Interviewer: The target is a bacterial transferase hexapeptide repeat protein: MTIGKGSAMAPNTSLRNGERISIGDNCHIGERCSLWAGESNGKISIGDFVSLAPNVFITASDYQFKKGLNFRQQAKRDRDVTIGNDVWIGTNVTITAGVTIGDGCIIAAGAVVTKDLSPNSIAGGVPAKKIKERV

The starting nanobody, numbered sequentially along its chain, is: QVQLQESGGGLVQAGGSLRLSCAASGSSFSIGFTGWYRQAPGKQRELVAAIFEEDFARYANSVKGRFTISRDNAANTVYLQMNSLKPEDTAVYYCNVILWIGRSDVDDYWGQGTQVTVSS

Predicted complex (target, then binder):
């Protein structure tokens, strides 16, 4: 895992496949956050000035279901999660594989982000949707 | 509905201090993000300090070490302590509050602005 200058991570965070996790400068990773990169692909890339409140879950990996395969035989579909700069992620937010969060987004507590968010979105809900544009 | 009241601006000599306050009134919300922005004549509005949820604070490089943002959750108030003020800090200062409303809703509010003038 790479972590930039001025960034802080709480000691009780859960990391998986840390070689595919990069965190920029001046970030804050709160308590009990989980950053689960993929086993073969699926990077988690976090830019600069990103704040994760407690209990944020980010995964760049999910299982791809195919008929006739059991759970252990199914390949995970690892897809990159990219978080830009100046992003603020509220407590208990989930971000799923393949999501790009543009610069300047603010994500309300409890949101489940399954689709990309354009820059400067204020977003919330399950599933998360842009509610307003940040000025 | 939420309303913001800013206070604490004014005229001060270089090297002086001011403390800005941004008080949120209303019901059925929690404060998720508060940012202090400033806008000088002819310039774009810029973020000078922010505090997110409990206690993560961020500062623009131009104010690091001189300004301190803090939050009083019982009073729903965010403060900006501005020390060692310089003429280039002269601007209208605005607070922006982004609120968590219920489980999934979010909204933002802006104060009306307070003038800070720093004389040499």
């Amino acid at each position: 895992m790479t972590i930039g200058k001025g960034s802080a991570m709480a000691p009780n965070t859960s990391l998986r496949n840390g070689e595919r996790i990069s965190i920029g400068d001046n970030c804050h990773i709160g308590e009990r956050c989980s950053l689960w990169a993929g086993e073969s692909n699926g990077k988690i890339s976090i830019g600069d000035f990103v704040s994760l409140a407690p209990n944020v879950f980010i995964t760049a990996s999910d299982y791809q279901f195919k008929k006739g395969l059991n759970f252990r035989q199914q390949a995970k579909r690892d897809r990159d999660v990219t978080i830009g700069n100046d992003v603020w992620i509220g407590t208990n937010v989930t971000i799923t594989a393949g999501v790009t969060i543009g610069d300047g987004c603010i994500i309300a507590a409890g949101a489940v982000v399954t689709k990309d968010l354009s820059p400067n979105s204020i977003a919330g809900g399950v599933p998360a949707k842009k509610i307003k544009e940040r000025v | 509905q939420v309303q913001l009241q800013e206070s604490g601006g004014g005229l001060v000599q270089a090297g002086g201090s001011l403390r800005l306050s941004c008080a949120a009134s209303g019901s059925s919300f929690s404060i998720g993000f508060t940012g202090w922005y400033r806008q000088a004549p002819g310039k774009q509005r810029e973020l000078v300090a922010a505090i997110f949820e409990e206690d993560f604070a961020r500062y623009a490089n131009s104010v690091k070490g001189r300004f301190t943002i803090s939050r009083d959750n019982a009073a729903n108030t965010v403060y900006l302590q501005m020390n060692s003020l310089k003429p280039e800090d002269t601007a209208v200062y605005y607070c922006n509050v982004i609120l968590w409303i219920g489980r999934s809703d979010v909204d933002d509010y802006w104060g009306q602005g307070t003038q800070v003038t720093v004389s040499s």

Where do they meet?

Designer: Across the target's strands and adjoining loops. The binder's Phe33 in CDR1 and Phe52, Phe56 and Arg58 in CDR2 surround target Trp88, while CDR3 lies against target Ile106, Ile122, Ile131 and Lys132. Structures and outcomes alike are computed rather than measured, with each verdict resting on a predicted interface.

Interviewer: What about lysine in place of Arg103 and threonine in place of Val106, both in CDR3?

Designer: The calculation strongly disfavors this mutant, and no reliable pose emerges. Arg103 has no stable contact to lose, but Val106 rests on target Ile122 and Ile131, which may suit a hydroxyl poorly.

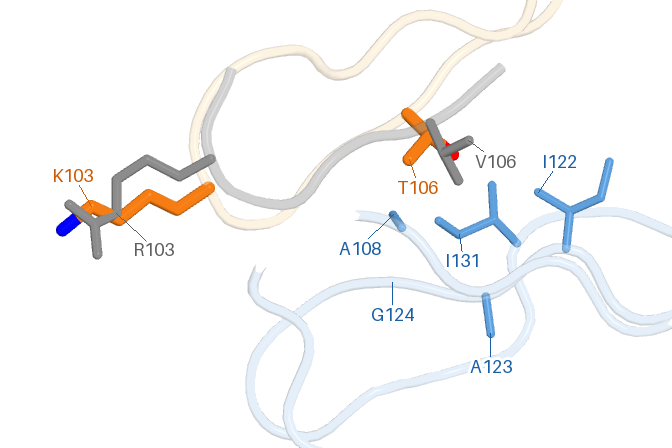
Threonine in place of Val106 and lysine in place of Arg103 near target Ile122 and Ile131, with old side chains gray, new ones orange and target residues blue. Only one of the repeated predictions is pictured each time, with dashes for its possible hydrogen bonds; the discussion ignores those that don't recur across predictions.

Interviewer: And isoleucine in place of Phe56, phenylalanine in place of Trp100 and alanine in place of Val106?

Designer: That is favored and becomes the parent sequence. Ile56 keeps target His28, trading Ser51 and Trp88 for Ala53. In CDR3, Phe100 adds target Ile122 to tryptophan's contacts with Ile106 and Ala108. Ala106 leaves Ile122, keeps Ile131 and makes a backbone hydrogen bond to target Lys132. Smaller nonpolar groups may fit more closely, though no single mutation can claim the gain.

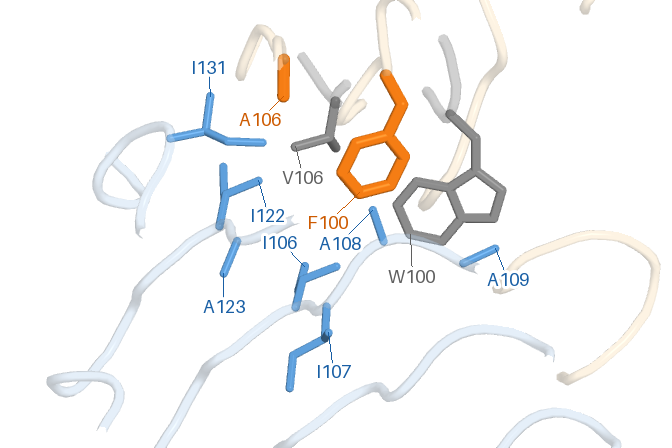
Phenylalanine in place of Trp100 and alanine in place of Val106, near target Ile106, Ala108, Ile122 and Ile131.

Interviewer: Lysine in place of Arg58, with leucine in place of Ser104?

Designer: Heavily disfavored. Arg58 packs against target Phe49 and Trp88, hydrogen-bonds to Ser51 and the Phe49 backbone, and forms a salt bridge with Asp86. Lysine retains only Trp88, suggesting that charge alone cannot replace arginine's broad, branched tip. Position 104, in CDR3, only grazes the target either way.

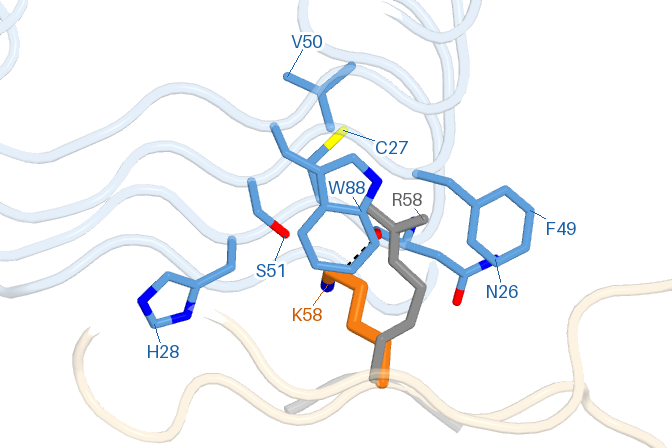
Lysine in place of Arg58, near target Phe49, Ser51 and Trp88.

Interviewer: How does aspartate in place of Phe33 fare, with tryptophan in place of Asp108?

Designer: It is strongly disfavored, with no dependable pose. Aspartate would put a charge against hydrophobic target Trp88 and Ile106. Tryptophan could disrupt the hydrogen bond from Asp108, in CDR3, to the target's Val135 backbone. Either might be responsible.

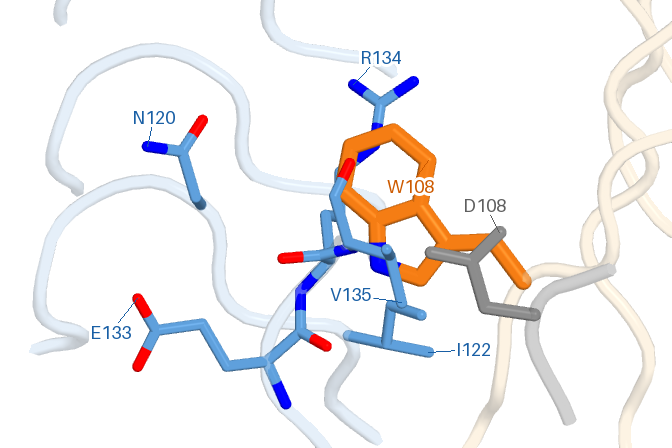
Tryptophan in place of Asp108, overlaid on the parent's pose near target Arg134 and Val135.

Interviewer: Suppose we have valine in place of Phe33 and asparagine in place of Asp105?

Designer: The calculation disfavors it. Valine still meets target Trp88 and Ile106, perhaps covering them less fully than a ring. Position 105, in CDR3, still just brushes target Ile131. Elsewhere, binder Ala106 loses its hydrogen bond.

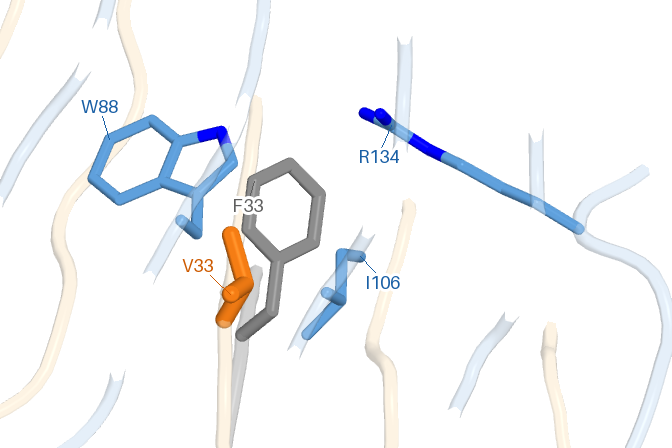
Valine in place of Phe33, near target Trp88 and Ile106.

Interviewer: Isoleucine in place of Phe52, plus glycine in place of Arg58?

Designer: This mutant is sharply disfavored and cannot be placed with confidence. Phe52 spans target Trp88, Ile89 and Gly90, and glycine has no side chain to sustain arginine's bonds, so two neighboring supports probably weaken together.

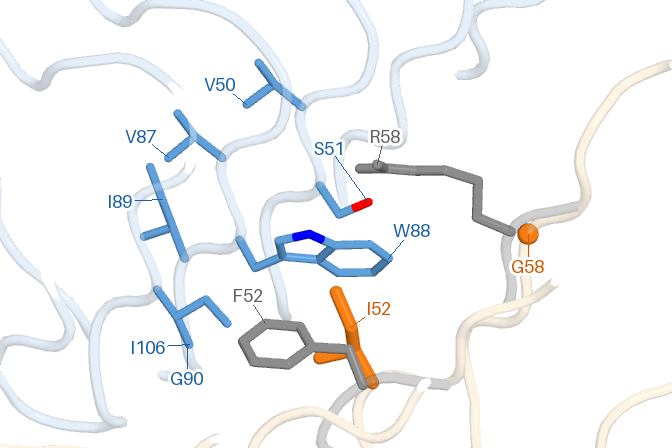
Isoleucine in place of Phe52 and glycine in place of Arg58, overlaid on the parent's pose near target Ser51, Trp88 and Gly90.

Interviewer: What happens with lysine in place of Ile56 and serine in place of Ala106?

Designer: They are strongly disfavored, leaving the pose uncertain. The parent packs Ile56 against target His28 and Ala53, and Ala106 against target Ile131. Burying polar groups there may be costly.

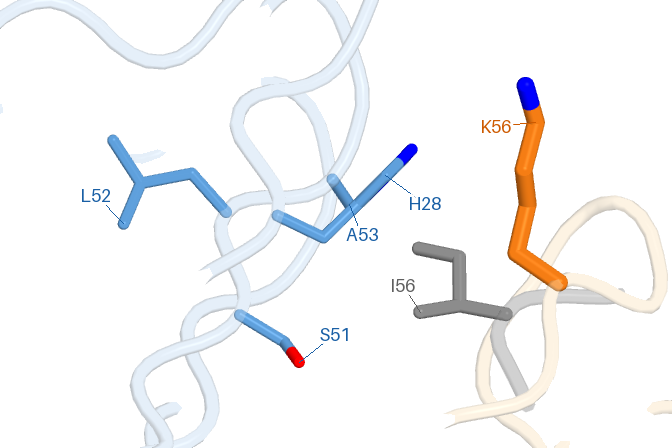
Lysine in place of Ile56, near target His28 and Ala53.

Interviewer: Take alanine in place of Phe52, with glutamate in place of both Asp105 and Asp108.

Designer: The combination is disfavored. Ala52 holds only target Trp88, and neighboring binder Glu53 stops packing against target Gly90 and Thr91. Glu105 remains marginal. Glu108 gains a salt bridge to target Arg134, which apparently cannot offset the losses.

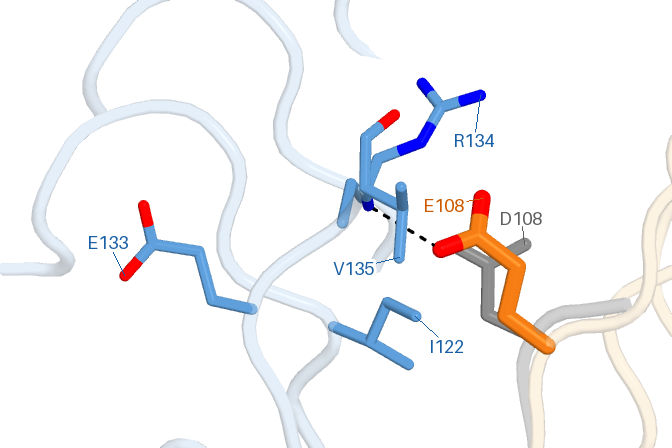
Glutamate in place of Asp108, near target Arg134 and Val135.

Interviewer: And leucine in place of Phe52, glutamine in place of Glu53 and glutamate in place of Asp108?

Designer: Disfavored by a wide margin. Leucine also misses target Ile89 and Gly90. Gln53 loses glutamate's hydrogen bonds to target Thr91 and merely skims Ala109. Glu108 again pairs with target Arg134, so the trouble probably lies in CDR2.

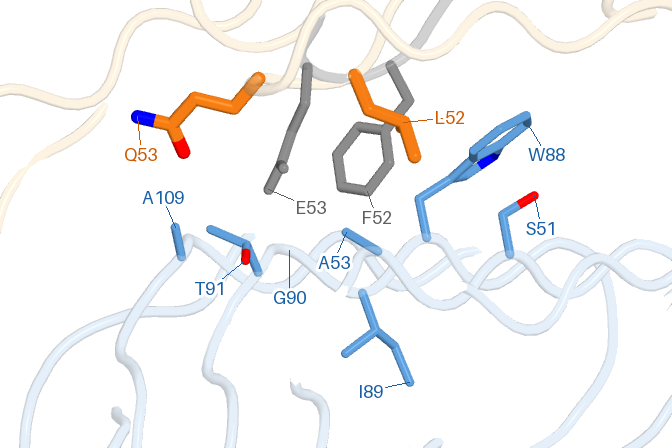
Leucine in place of Phe52 and glutamine in place of Glu53, near target Trp88, Gly90 and Thr91.

Interviewer: Consider tyrosine in place of Phe33, proline in place of Phe52 and phenylalanine in place of Ile56.

Designer: The calculation strongly disfavors them. Tyr33 keeps the old contacts, but Pro52 reaches only target Trp88, and Phe56 only target His28. Binder Glu53 loses its bonds to target Thr91, possibly because proline reshapes the loop.

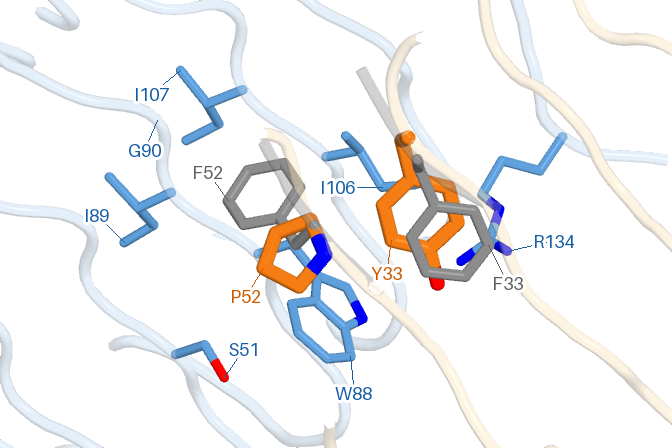
Proline in place of Phe52 and tyrosine in place of Phe33, near target Trp88, Gly90 and Ile106.

Interviewer: What of threonine in place of Ser104 and glutamate in place of Asp108?

Designer: This pair is favored and becomes the parent sequence. The longer Glu108 preserves the packing and backbone hydrogen bond at target Val135 and adds packing against Arg134, here without a salt bridge. Thr104 lightly touches target Gly125 as well as Ile131. Glutamate's reach may help, but its effect is not isolated, and binder Ala106 loses its hydrogen bond.

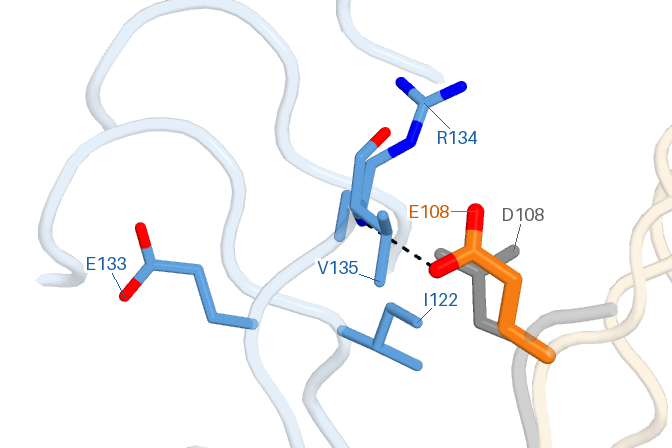
Glutamate in place of Asp108, near target Ile122, Arg134 and Val135.

Interviewer: Phenylalanine in place of Ile56, with arginine in place of Asp105?

Designer: That mutant is disfavored. The ring adds target Gly30 and Pro54, while Arg105 stays peripheral. However, binder Arg58 shifts toward target Asn26 and His28, giving up its bonds to Asp86 and the Phe49 backbone. That may outweigh the extra packing.

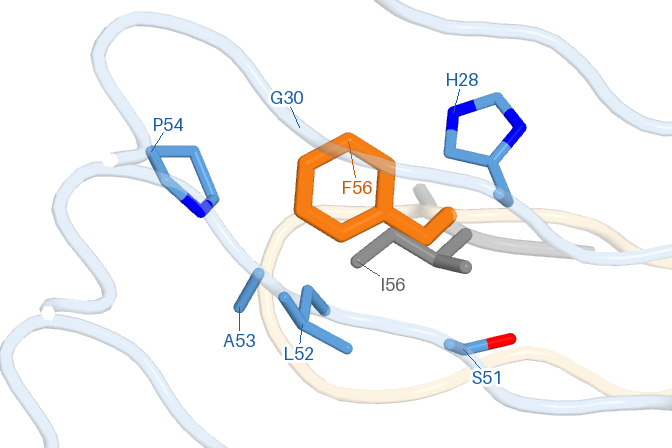
Phenylalanine in place of Ile56, near target His28, Gly30, Ala53 and Pro54.

Interviewer: How about phenylalanine in place of Ile56, methionine in place of Arg58 and aspartate in place of Glu108?

Designer: Strongly disfavored. Phe56 loses target Ala53. Methionine packs against target Phe49 but cannot supply arginine's polar bonds. Asp108 moves from target Arg134 and Val135 to Ile122. All three could contribute.

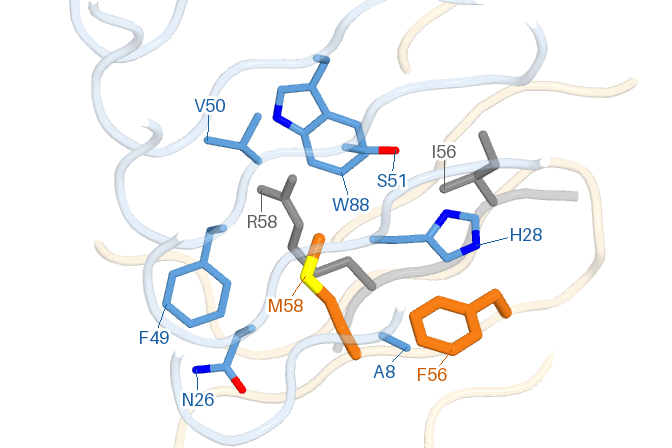
Methionine in place of Arg58 and phenylalanine in place of Ile56, near target His28, Phe49 and Trp88.

Interviewer: Tyrosine in place of Phe33, asparagine in place of Arg58 and proline in place of Phe100?

Designer: The calculation heavily disfavors these and yields no trustworthy pose. Tyrosine adds a hydroxyl beside hydrophobic residues, asparagine is probably too short for arginine's bonds, and proline removes the aromatic ring covering target Ala108 and Ile122.

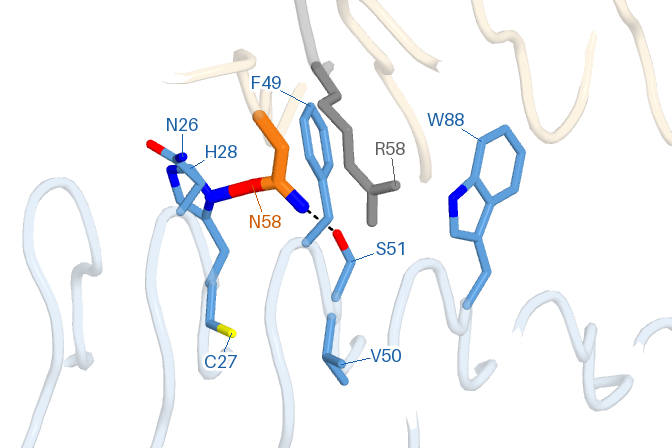
Asparagine in place of Arg58, near target Phe49, Ser51 and Trp88.

Interviewer: And tyrosine in place of both Phe33 and Phe52?

Designer: It is disfavored. Tyr33 retains target Trp88 and Ile106. Tyr52 keeps target Trp88 and Gly90, swaps Ile89 for Ile106, and hydrogen-bonds to the Ile107 backbone. These contacts do not readily explain the decline.

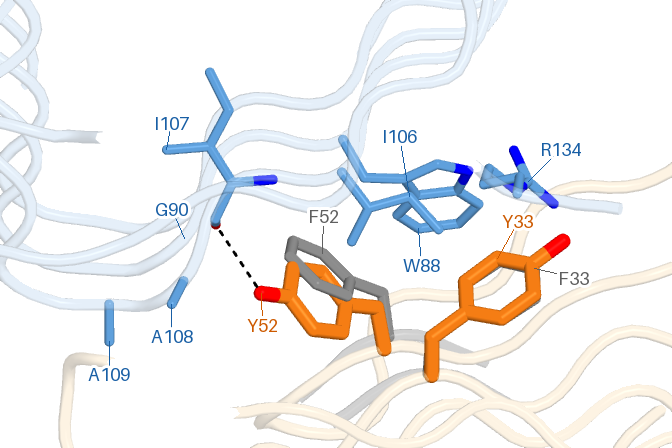
Tyrosine in place of Phe33 and Phe52, near target Trp88, Gly90, Ile106 and Ile107.

Interviewer: Which design comes out best?

Designer: The one carrying Ile56, Phe100, Thr104, Ala106 and Glu108: QVQLQESGGGLVQAGGSLRLSCAASGSSFSIGFTGWYRQAPGKQRELVAAIFEEDIARYANSVKGRFTISRDNAANTVYLQMNSLKPEDTAVYYCNVILFIGRTDADEYWGQGTQVTVSS

It is strongly favored over the start, though its predicted interface is only moderately certain.

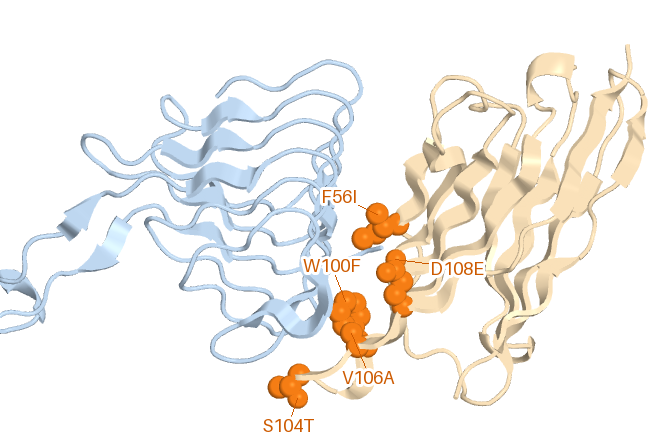
The final complex, with the target pale blue, the binder pale orange and side chains that differ from the start as orange spheres.

Interviewer: So what does this target want from a binder?

Designer: The predictions favor phenylalanines at binder positions 33 and 52 around target Trp88, Arg58 bonding to target Phe49, Ser51 and Asp86, and Glu53 bonding to target Thr91. They favor nonpolar Ile56 against target His28 and Ala53, and Ile98, Phe100 and small Ala106 over the target's isoleucines 106, 122 and 131. At the edge, binder Asp107 pairs with target Lys132, and Glu108 reaches target Arg134 and Val135.

They argue against replacing Arg58, shrinking either ring beside target Trp88, or adding polar groups at binder positions 33, 52, 56 and 106. Since the mutations always come in combinations, each single-position preference remains an inference.